Nanobody mutants against a Peptoniphilus VOC domain-containing protein

The nanobody covered a surface of this Peptoniphilus VOC domain-containing protein made of a short helix, the loop and strand following it, and part of a second helix. All structures and outcomes below came from computing and comparing models, and none was measured.

Target sequence: MTPLTMTLGVEDVQSALYFYGDLFPVEINERQEKEGEILSARLTLFHIPFELVRDPRGPLADNGGITFTVEVEEDHLETLYDDALERDALPLLEPCFSGDGTLKTALFLDPFGFKWALTATVRC

Starting nanobody, numbered sequentially along the chain: DVQLQESGGGLVQAGGSLRLSCAASGSTSSINNRGWWRQAPGKEREFVARIFAGGLIDLADSVKGRFTISIDSAENTLALQMNRLKPEDTAVYYCFARQGGDYWGQGTQVTVSS

This is the structural model for those sequences.
């Protein structure tokens, strides 16, 4: 039994599925539709259960300091960050190195109001 | 890395049908989505159809109701069934996969004669 699911309220579930499905390897497990509109979806992202639910109030300005952090390969980090920005994400932190140079990090706010961090271990 | 090989292109009369196939090989376990783009002479490459892991389908408006995209996961083969073809569908069709980055096939020519 999986006692925890991450539920994200978004204005448009289909747009969110396209956004996350372009950036990450999501598996869409279940959808609820009405008149051709997806009202909710259950998906798996990196083995973590997520649910997207339609919330007509749209992206919330404040998600309480929650950041979803994804570890990626160094040579993919900048491309993934650029891809997010091309899909209407807002930059929060441009790709930069940690003080000791061992990590690369970038942050963006997705169009639905959620913060994402991309991290990579730096290789020579 | 993913390697993509298209097949099934050709010459067909308007109103006819074609089925394109794209075999994927290499490191295919993490493909975000895969699909088809096309490019007519002198035009920019345009989106046709894609399918996400888990089966969500996205179709360009110009092909809705006429084209169907599917995956045969046993053979790791992407297919595009194209029905009621129009001369405007004439283009080179490229298989596409998104897996951290973008991967493209070499393209297959589809020619629809009136």
């Amino acid at each position: 039994m999986t006692p925890l699911t991450m539920t994200l309220g978004v204005e448009d579930v289909q747009s969110a599925l396209y956004f996350y499905g372009d950036l990450f390897p999501v598996e869409i497990n279940e959808r609820q539709e009405k008149e051709g509109e997806i009202l909710s979806a259950r998906l798996t992202l990196f083995h973590i259960p997520f649910e997207l639910v339609r919330d007509p109030r749209g992206p919330l300005a404040d998600n309480g300091g929650i950041t979803f952090t994804v570890e990626v390969e160094e040579d993919h980090l900048e491309t993934l960050y650029d891809d997010a920005l091309e899909r209407d994400a807002l930059p929060l932190l441009e790709p930069c190195f940690s003080g000791d140079g061992t990590l690369k990090t970038a942050l963006f706010l997705d169009p639905f109001g959620f913060k994402w961090a991309l991290t990579a271990t730096v290789r020579c | 890395d993913v390697q993509l090989q298209e097949s099934g292109g050709g010459l067909v009369q308007a109103g006819g049908s074609l089925r394109l196939s794209c075999a994927a090989s290499g490191s295919t376990s993490s493909i975000n989505n895969r699909g088809w783009w096309r490019q007519a002479p002198g035009k920019e490459r345009e989106f046709v159809a894609r399918i996400f892991a888990g089966g969500l389908i996205d179709l360009a408006d110009s092909v809705k109701g006429r084209f169907t995209i599917s995956i045969d996961s046993a053979e790791n083969t992407l297919a595009l069934q194209m029905n009621r073809l129009k001369p405007e569908d004439t283009a080179v069709y490229y298989c596409f996969a998104r897996q951290g980055g973008d991967y493209w096939g070499q393209g297959t020519q589809v020619t629809v004669s009136s």

At the start, the binder's Asn32 and Asn33 (CDR1) hydrogen-bonded to the target's backbone from Gly21 to Leu23. In CDR2, Arg50 formed a salt bridge with target Asp22, while Phe52, Leu56 and Asp58 lay against target Tyr18. Arg98 (CDR3) paired with target Asp83. All mutations were in the binder, each made on the best design so far.

Mutant 1. Gly100 to Ile and Gly101 to Tyr, in CDR3, gave predicted binding superior to that of the starting design. The glycines had hardly engaged the target. Ile100 now packed against the target's His76, Thr79 and Leu80, and Tyr101 against Thr79. Covering this helix probably outweighed the loss of Arg98's hydrogen bond to the target's Asp22 backbone. Both mutations were kept.

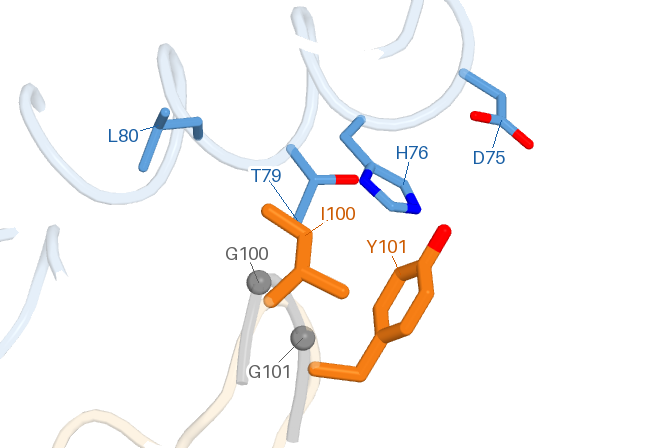
Gly100 to Ile and Gly101 to Tyr, with old side chains in gray, new ones in orange and target Asp75, His76, Thr79 and Leu80 in blue. These views use one predicted model apiece and draw its polar contacts as dashes; only those that persist from model to model count as bonds in the text.

Mutant 2. With Ile100 to Leu, the nanobody was predicted to bind worse than the best design so far. Isoleucine had rested on target His76, Thr79 and Leu80, whereas the mutant could not be placed reliably. The two side chains are isomers, so branching may have mattered here. Ile100 stayed.

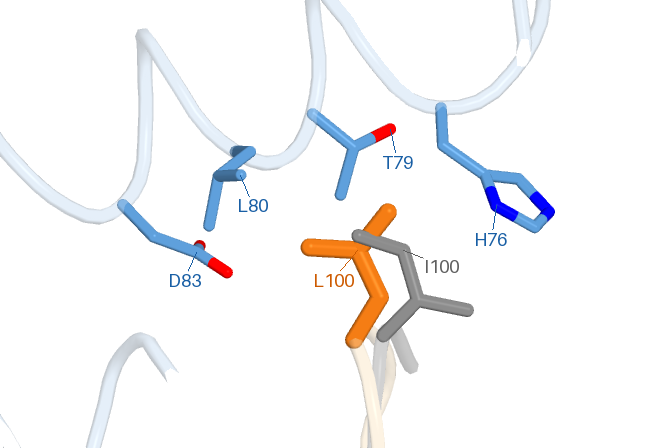
Ile100 to Leu, overlaid on the earlier pose, with target His76, Thr79, Leu80 and Asp83.

Mutant 3. For Phe52 to Val with Leu56 to Val, in CDR2, computed affinity fell sharply. Phe52 had covered target Tyr18 and Gly21, and Leu56 had reached Leu17, Tyr18, Ile28 and Arg31. No dependable pose emerged. Valine may have been too short for this largely hydrophobic patch at either position, and the pair was dropped.

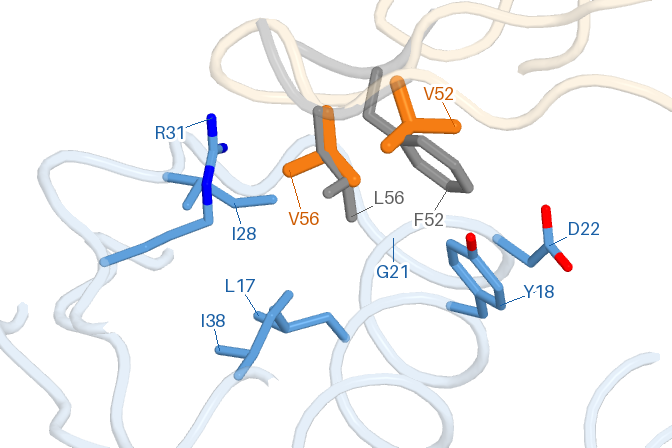
Phe52 to Val and Leu56 to Val, overlaid on the earlier pose, around target Leu17, Tyr18, Gly21 and Ile28.

Mutant 4. Ala53 to Asn, in CDR2, was set against the best design so far, and its modelled binding proved superior. Alanine had only grazed the target from Val26 to Ile28. Asparagine hydrogen-bonded to the Val26 backbone, packed on Glu27 and made a main-chain hydrogen bond with Ile28, while Arg98 regained its bond to target Asp22. The amide probably helped anchor the loop along the strand's exposed edge. Asn53 was carried forward.

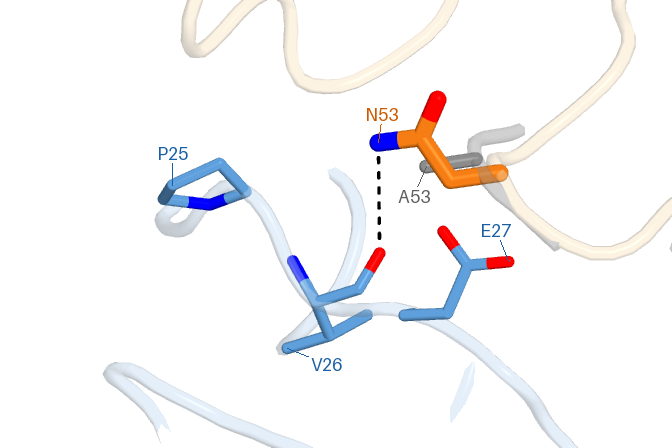
Ala53 to Asn beside target Pro25, Val26 and Glu27.

Mutant 5. According to the prediction, Gly55 to Phe with Asp58 to His, in CDR2, bound far worse than the best design so far. Gly55 had brushed target Arg31, and Asp58 had leaned on Tyr18. The mutant's pose was uncertain, leaving no contacts to explain the drop. Neither mutation was kept.

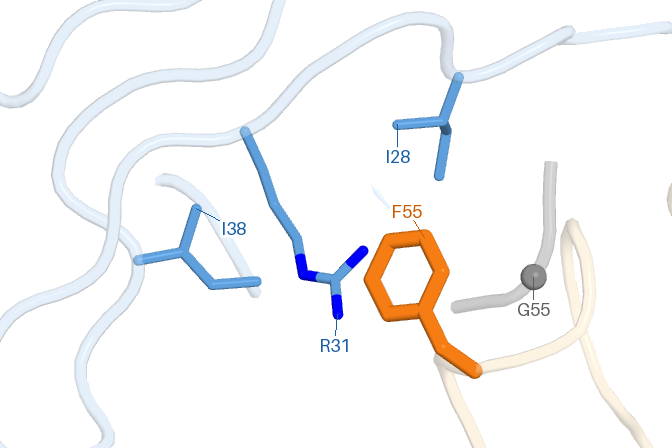
Gly55 to Phe near target Ile28, Arg31 and Ile38.

Mutant 6. For Ile31 to Arg in CDR1 with Arg50 to Lys in CDR2, expected affinity fell steeply. Ile31 had made only glancing contact with target Pro25, but Arg50 had held the salt bridge to Asp22. No reliable pose was found. Lysine keeps the charge without arginine's reach and forked tip, though Arg31 could equally have been responsible. Both were discarded.

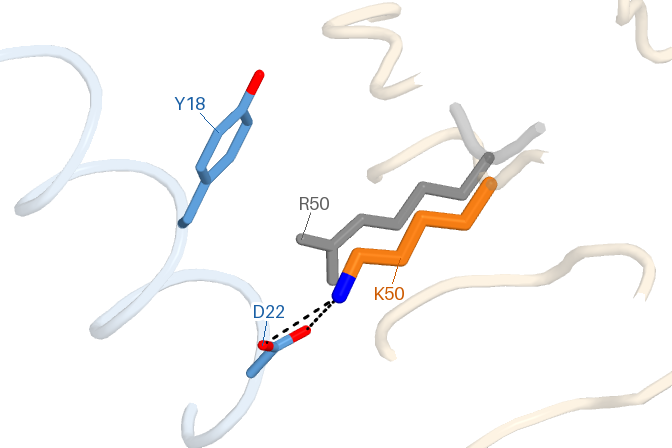
Arg50 to Lys beside target Tyr18 and Asp22.

Mutant 7. Ser30 to Arg in CDR1 with Asp58 to Ile in CDR2 gave much inferior predicted binding. The original residues had lain against target Pro25 and Tyr18, respectively. The model settled on no clear arrangement, so the cause remained open, and the pair was set aside.

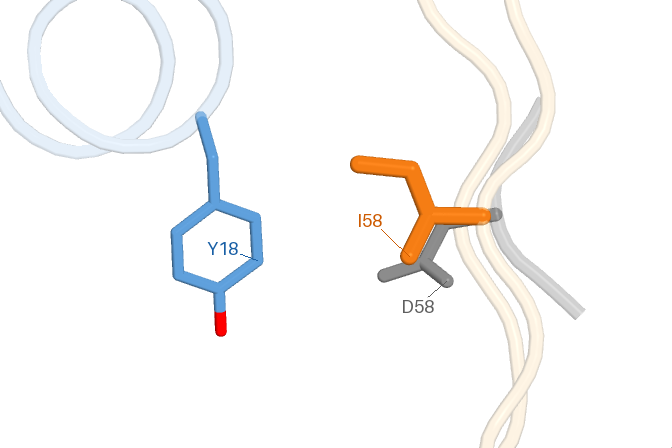
Asp58 to Ile beside target Tyr18.

Mutant 8. With Asn32 to His in CDR1 and Arg98 to Lys in CDR3, the nanobody was predicted to bind better than the best design so far. His32 preserved the hydrogen bonds to the target's Asp22 and Leu23 backbone and the packing on Asp22, Phe24 and Pro25, and added packing on Leu23. Lys98 gave up arginine's contacts with Asp22 but retained the Asp83 salt bridge, still near the like-charged Arg87. The ring may have fitted the target loop more closely, but the mutations' shares could not be separated. Both were kept.

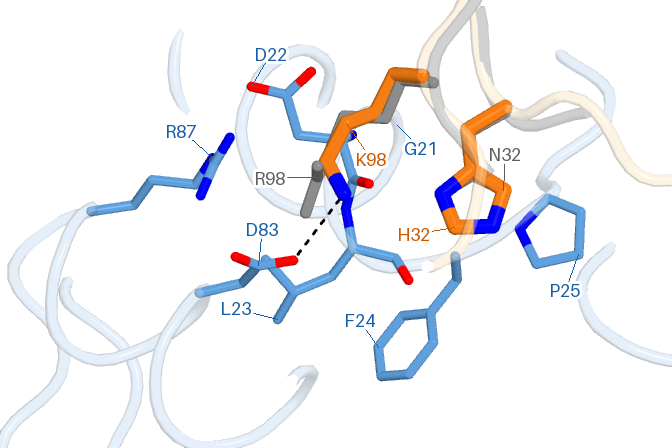
Asn32 to His and Arg98 to Lys, with target Gly21 to Pro25, Asp83 and Arg87.

Mutant 9. On reverting Ile100 to Gly, computed affinity fell sharply. Packing on target His76 and Thr79 gave way to faint contact with Thr79 and Asp83. His32 also lost its packing on target Asp22 and its bond to the Leu23 backbone. This suggested that isoleucine contributed even with Tyr101 present, perhaps steadying CDR1 as well. Ile100 was retained.

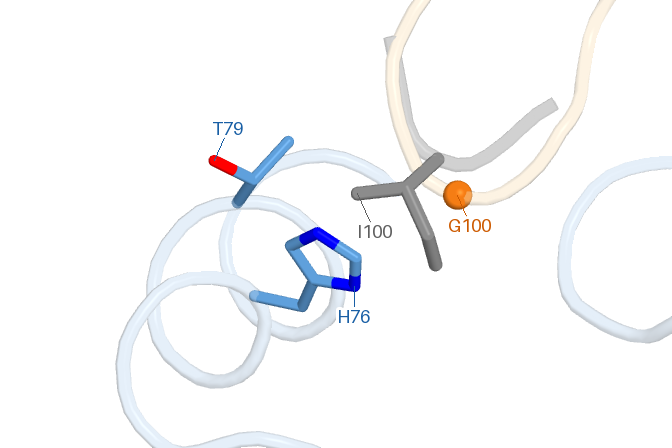
Ile100 to Gly beside target His76 and Thr79.

Mutant 10. Leu56 to Ile was modelled as binding less well than the best design so far. Isoleucine still met target Ile28 and Arg31 but no longer Leu17 or Tyr18. Elsewhere, His32 stopped packing on target Leu23, and Asn53 on Glu27. Branching next to the backbone, as in the valine tried earlier, probably kept the side chain from spanning helix and strand. Leu56 stayed.

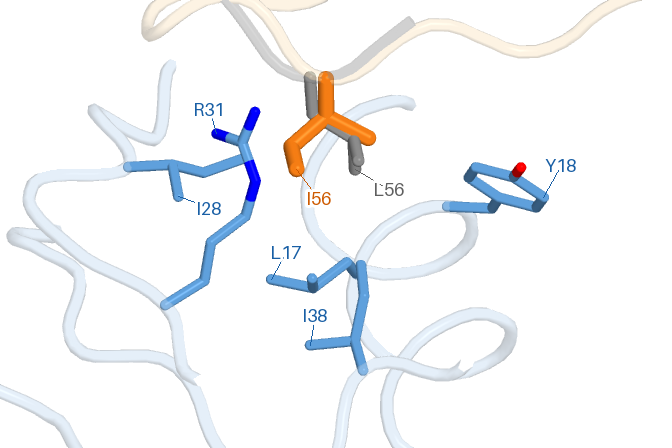
Leu56 to Ile among target Leu17, Tyr18, Ile28, Arg31 and Ile38.

Mutant 11. According to the prediction, Gly54 to Val in CDR2 with Ile100 to Ser bound far worse. Gly54 had skimmed target Glu27, Ile28 and Arg31, and Ile100 had covered His76 and Thr79. The mutant had no trustworthy pose. Small, polar serine probably lost that packing, and valine may have strained the loop. Neither was adopted.

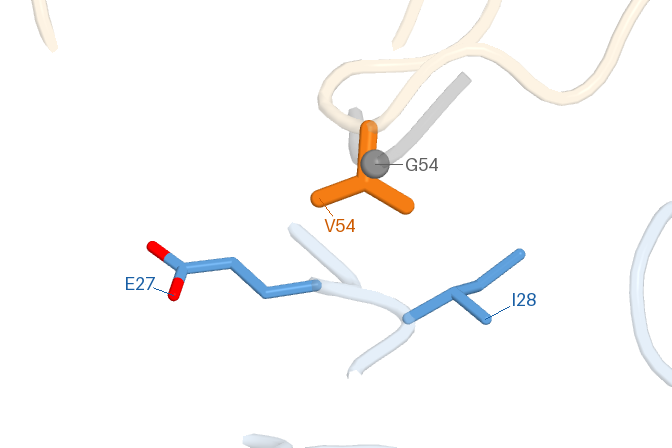
Gly54 to Val near target Glu27 and Ile28.

Mutant 12. For Asn53 to Asp with Ile100 to Trp, expected affinity dropped a long way. Aspartate, whose charged side chain cannot donate a hydrogen bond, lost the bond to the target's Val26 backbone and put a negative charge by Glu27. Tryptophan kept target His76 but left Thr79 for Pro25, Phe46 and Leu80, and His32 stopped packing on Leu23. New bonds from the backbone of binder Gly54 and Ile57 to target Arg31 and Tyr18 evidently did not compensate. The pair was dropped.

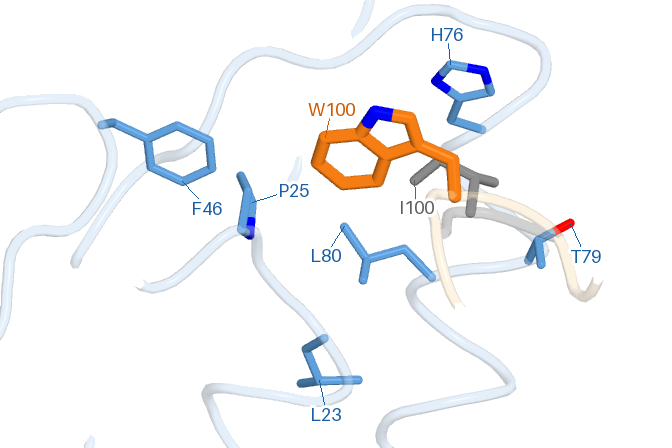
Ile100 to Trp among target Leu23, Pro25, Phe46, His76, Thr79 and Leu80.

Mutant 13. Ser30 to Met with Gly55 to Ser gave predicted binding far inferior to that of the best design so far. Both positions had been marginal, and now Met30 packed on target Pro25 while the Ser55 backbone bonded to Arg31. However, His32 lost its hydrogen bond and packing with target Leu23, and Asn53 its main-chain bond with Ile28. The peripheral gains seemed to cost more central contacts, and neither mutation was kept.

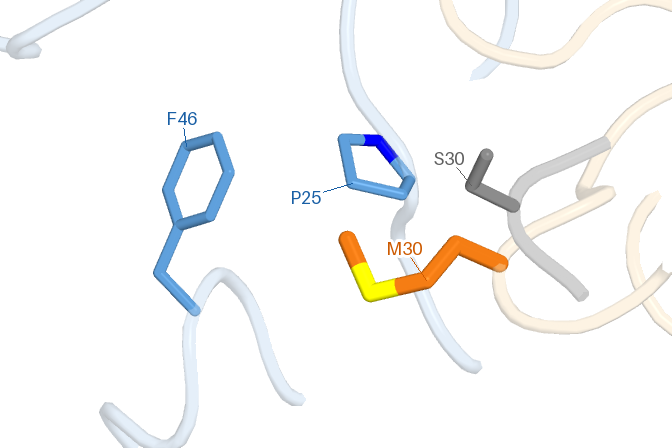
Ser30 to Met beside target Pro25 and Phe46.

Mutant 14. With Phe52 to Glu, the nanobody was predicted to bind much worse. The ring had lain across target Tyr18, Gly21 and Ile28, and the mutant could not be positioned with confidence. A carboxylate was probably a poor match for this nonpolar patch next to the acidic Asp22. Phe52 stayed.

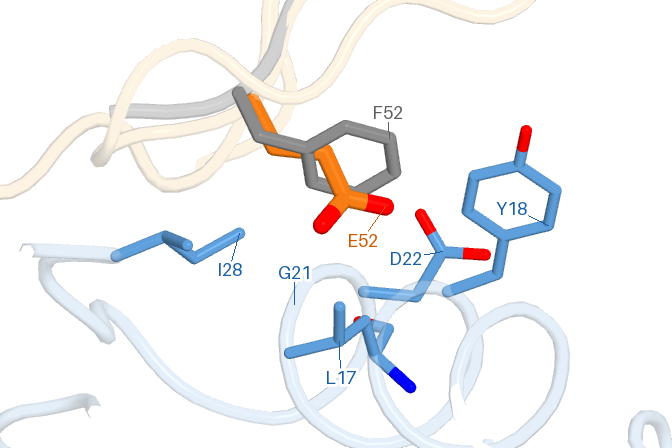
Phe52 to Glu, overlaid on the earlier pose, with target Leu17, Tyr18, Gly21, Asp22 and Ile28.

Mutant 15. For Phe52 to Tyr with Asp58 to Gly, computed affinity fell steeply. Tyrosine kept target Tyr18 and Gly21 and gained a hydrogen bond to Asp22, but lost Ile28. Gly58 scarcely reached Tyr18, and His32 no longer packed on target Asp22. The lost packing may have outweighed the new bond, though either mutation could have been the cause. Both were discarded.

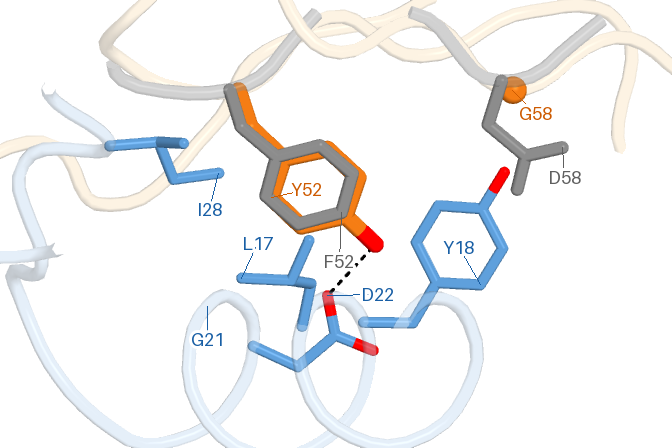
Phe52 to Tyr and Asp58 to Gly, with target Leu17, Tyr18, Gly21, Asp22 and Ile28.

Mutant 16. Lys98 to Asn was compared with the best design so far, and its modelled binding was far inferior. The shorter, neutral side chain lost the salt bridge to target Asp83 and only brushed Gly21 and Asp22. That bridge apparently mattered more than any repulsion from target Arg87. Lys98 was retained.

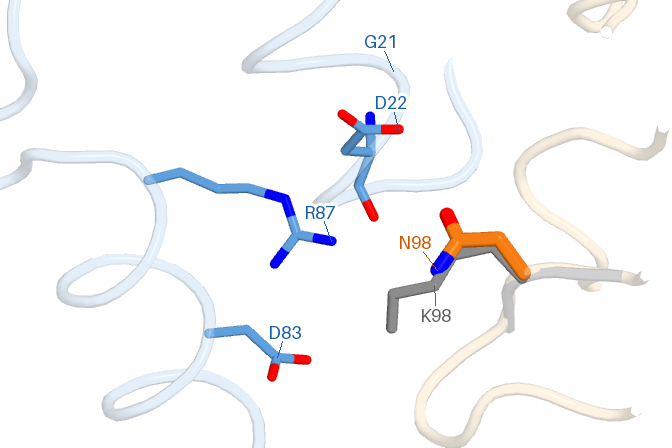
Lys98 to Asn with target Gly21, Asp22, Asp83 and Arg87.

Mutant 17. According to the prediction, Asp58 to His with Lys98 to Pro bound far worse. The original residues had engaged target Tyr18 and Asp83, respectively, and no reliable pose remained. Proline could not form the salt bridge, consistent with the asparagine result, while the effect of His58 was unresolved. Neither was kept.

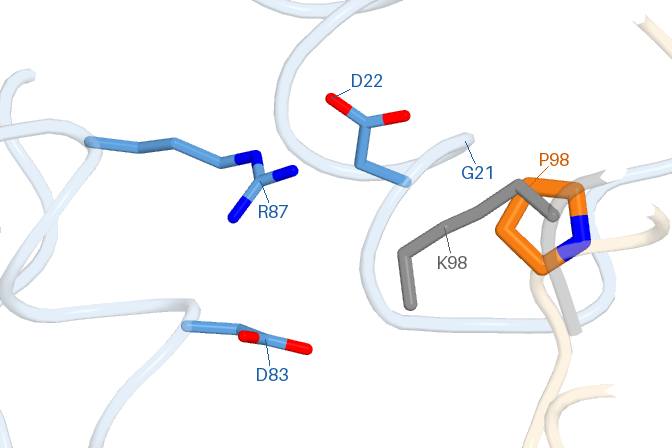
Lys98 to Pro with target Gly21, Asp22, Asp83 and Arg87.

The best design overall was mutant 8, carrying His32, Asn53, Lys98, Ile100 and Tyr101. It was predicted to bind far better than the starting nanobody, with a confidently modelled interface.

Final sequence: DVQLQESGGGLVQAGGSLRLSCAASGSTSSIHNRGWWRQAPGKEREFVARIFNGGLIDLADSVKGRFTISIDSAENTLALQMNRLKPEDTAVYYCFAKQIYDYWGQGTQVTVSS

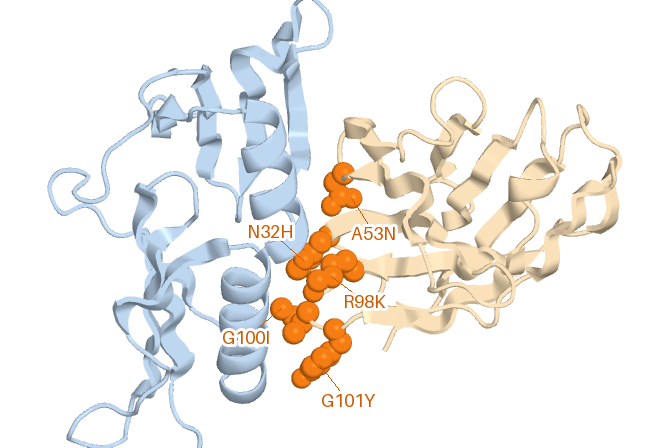
The final complex, with the target in pale blue, the binder in pale orange and side chains that differ from the start as orange spheres.

Against this target, the predictions favored hydrophobic cover of Leu17, Tyr18 and Ile28, supplied by an aromatic ring at binder position 52 and leucine at 56. They favored hydrogen bonds to the exposed target backbone from Gly21 to Ile28, made by His32, Asn33 and Asn53. On the second helix, they favored Ile100 and Tyr101 over target His76 and Thr79, and a long, positive side chain at 98 facing Asp83. Binder Arg50, paired with target Asp22, also remained throughout.

The predictions disfavored an acid at binder position 52, isoleucine at 56, a short neutral residue at 98, and glycine or even leucine at 100. Mutants that replaced Ser30, Ile31, Arg50, Gly54, Gly55 or Asp58 all fared much worse in the models, but each carried a second mutation, so these positions warranted caution rather than a firm rule. New contacts were no guarantee of better predicted binding when established ones were lost.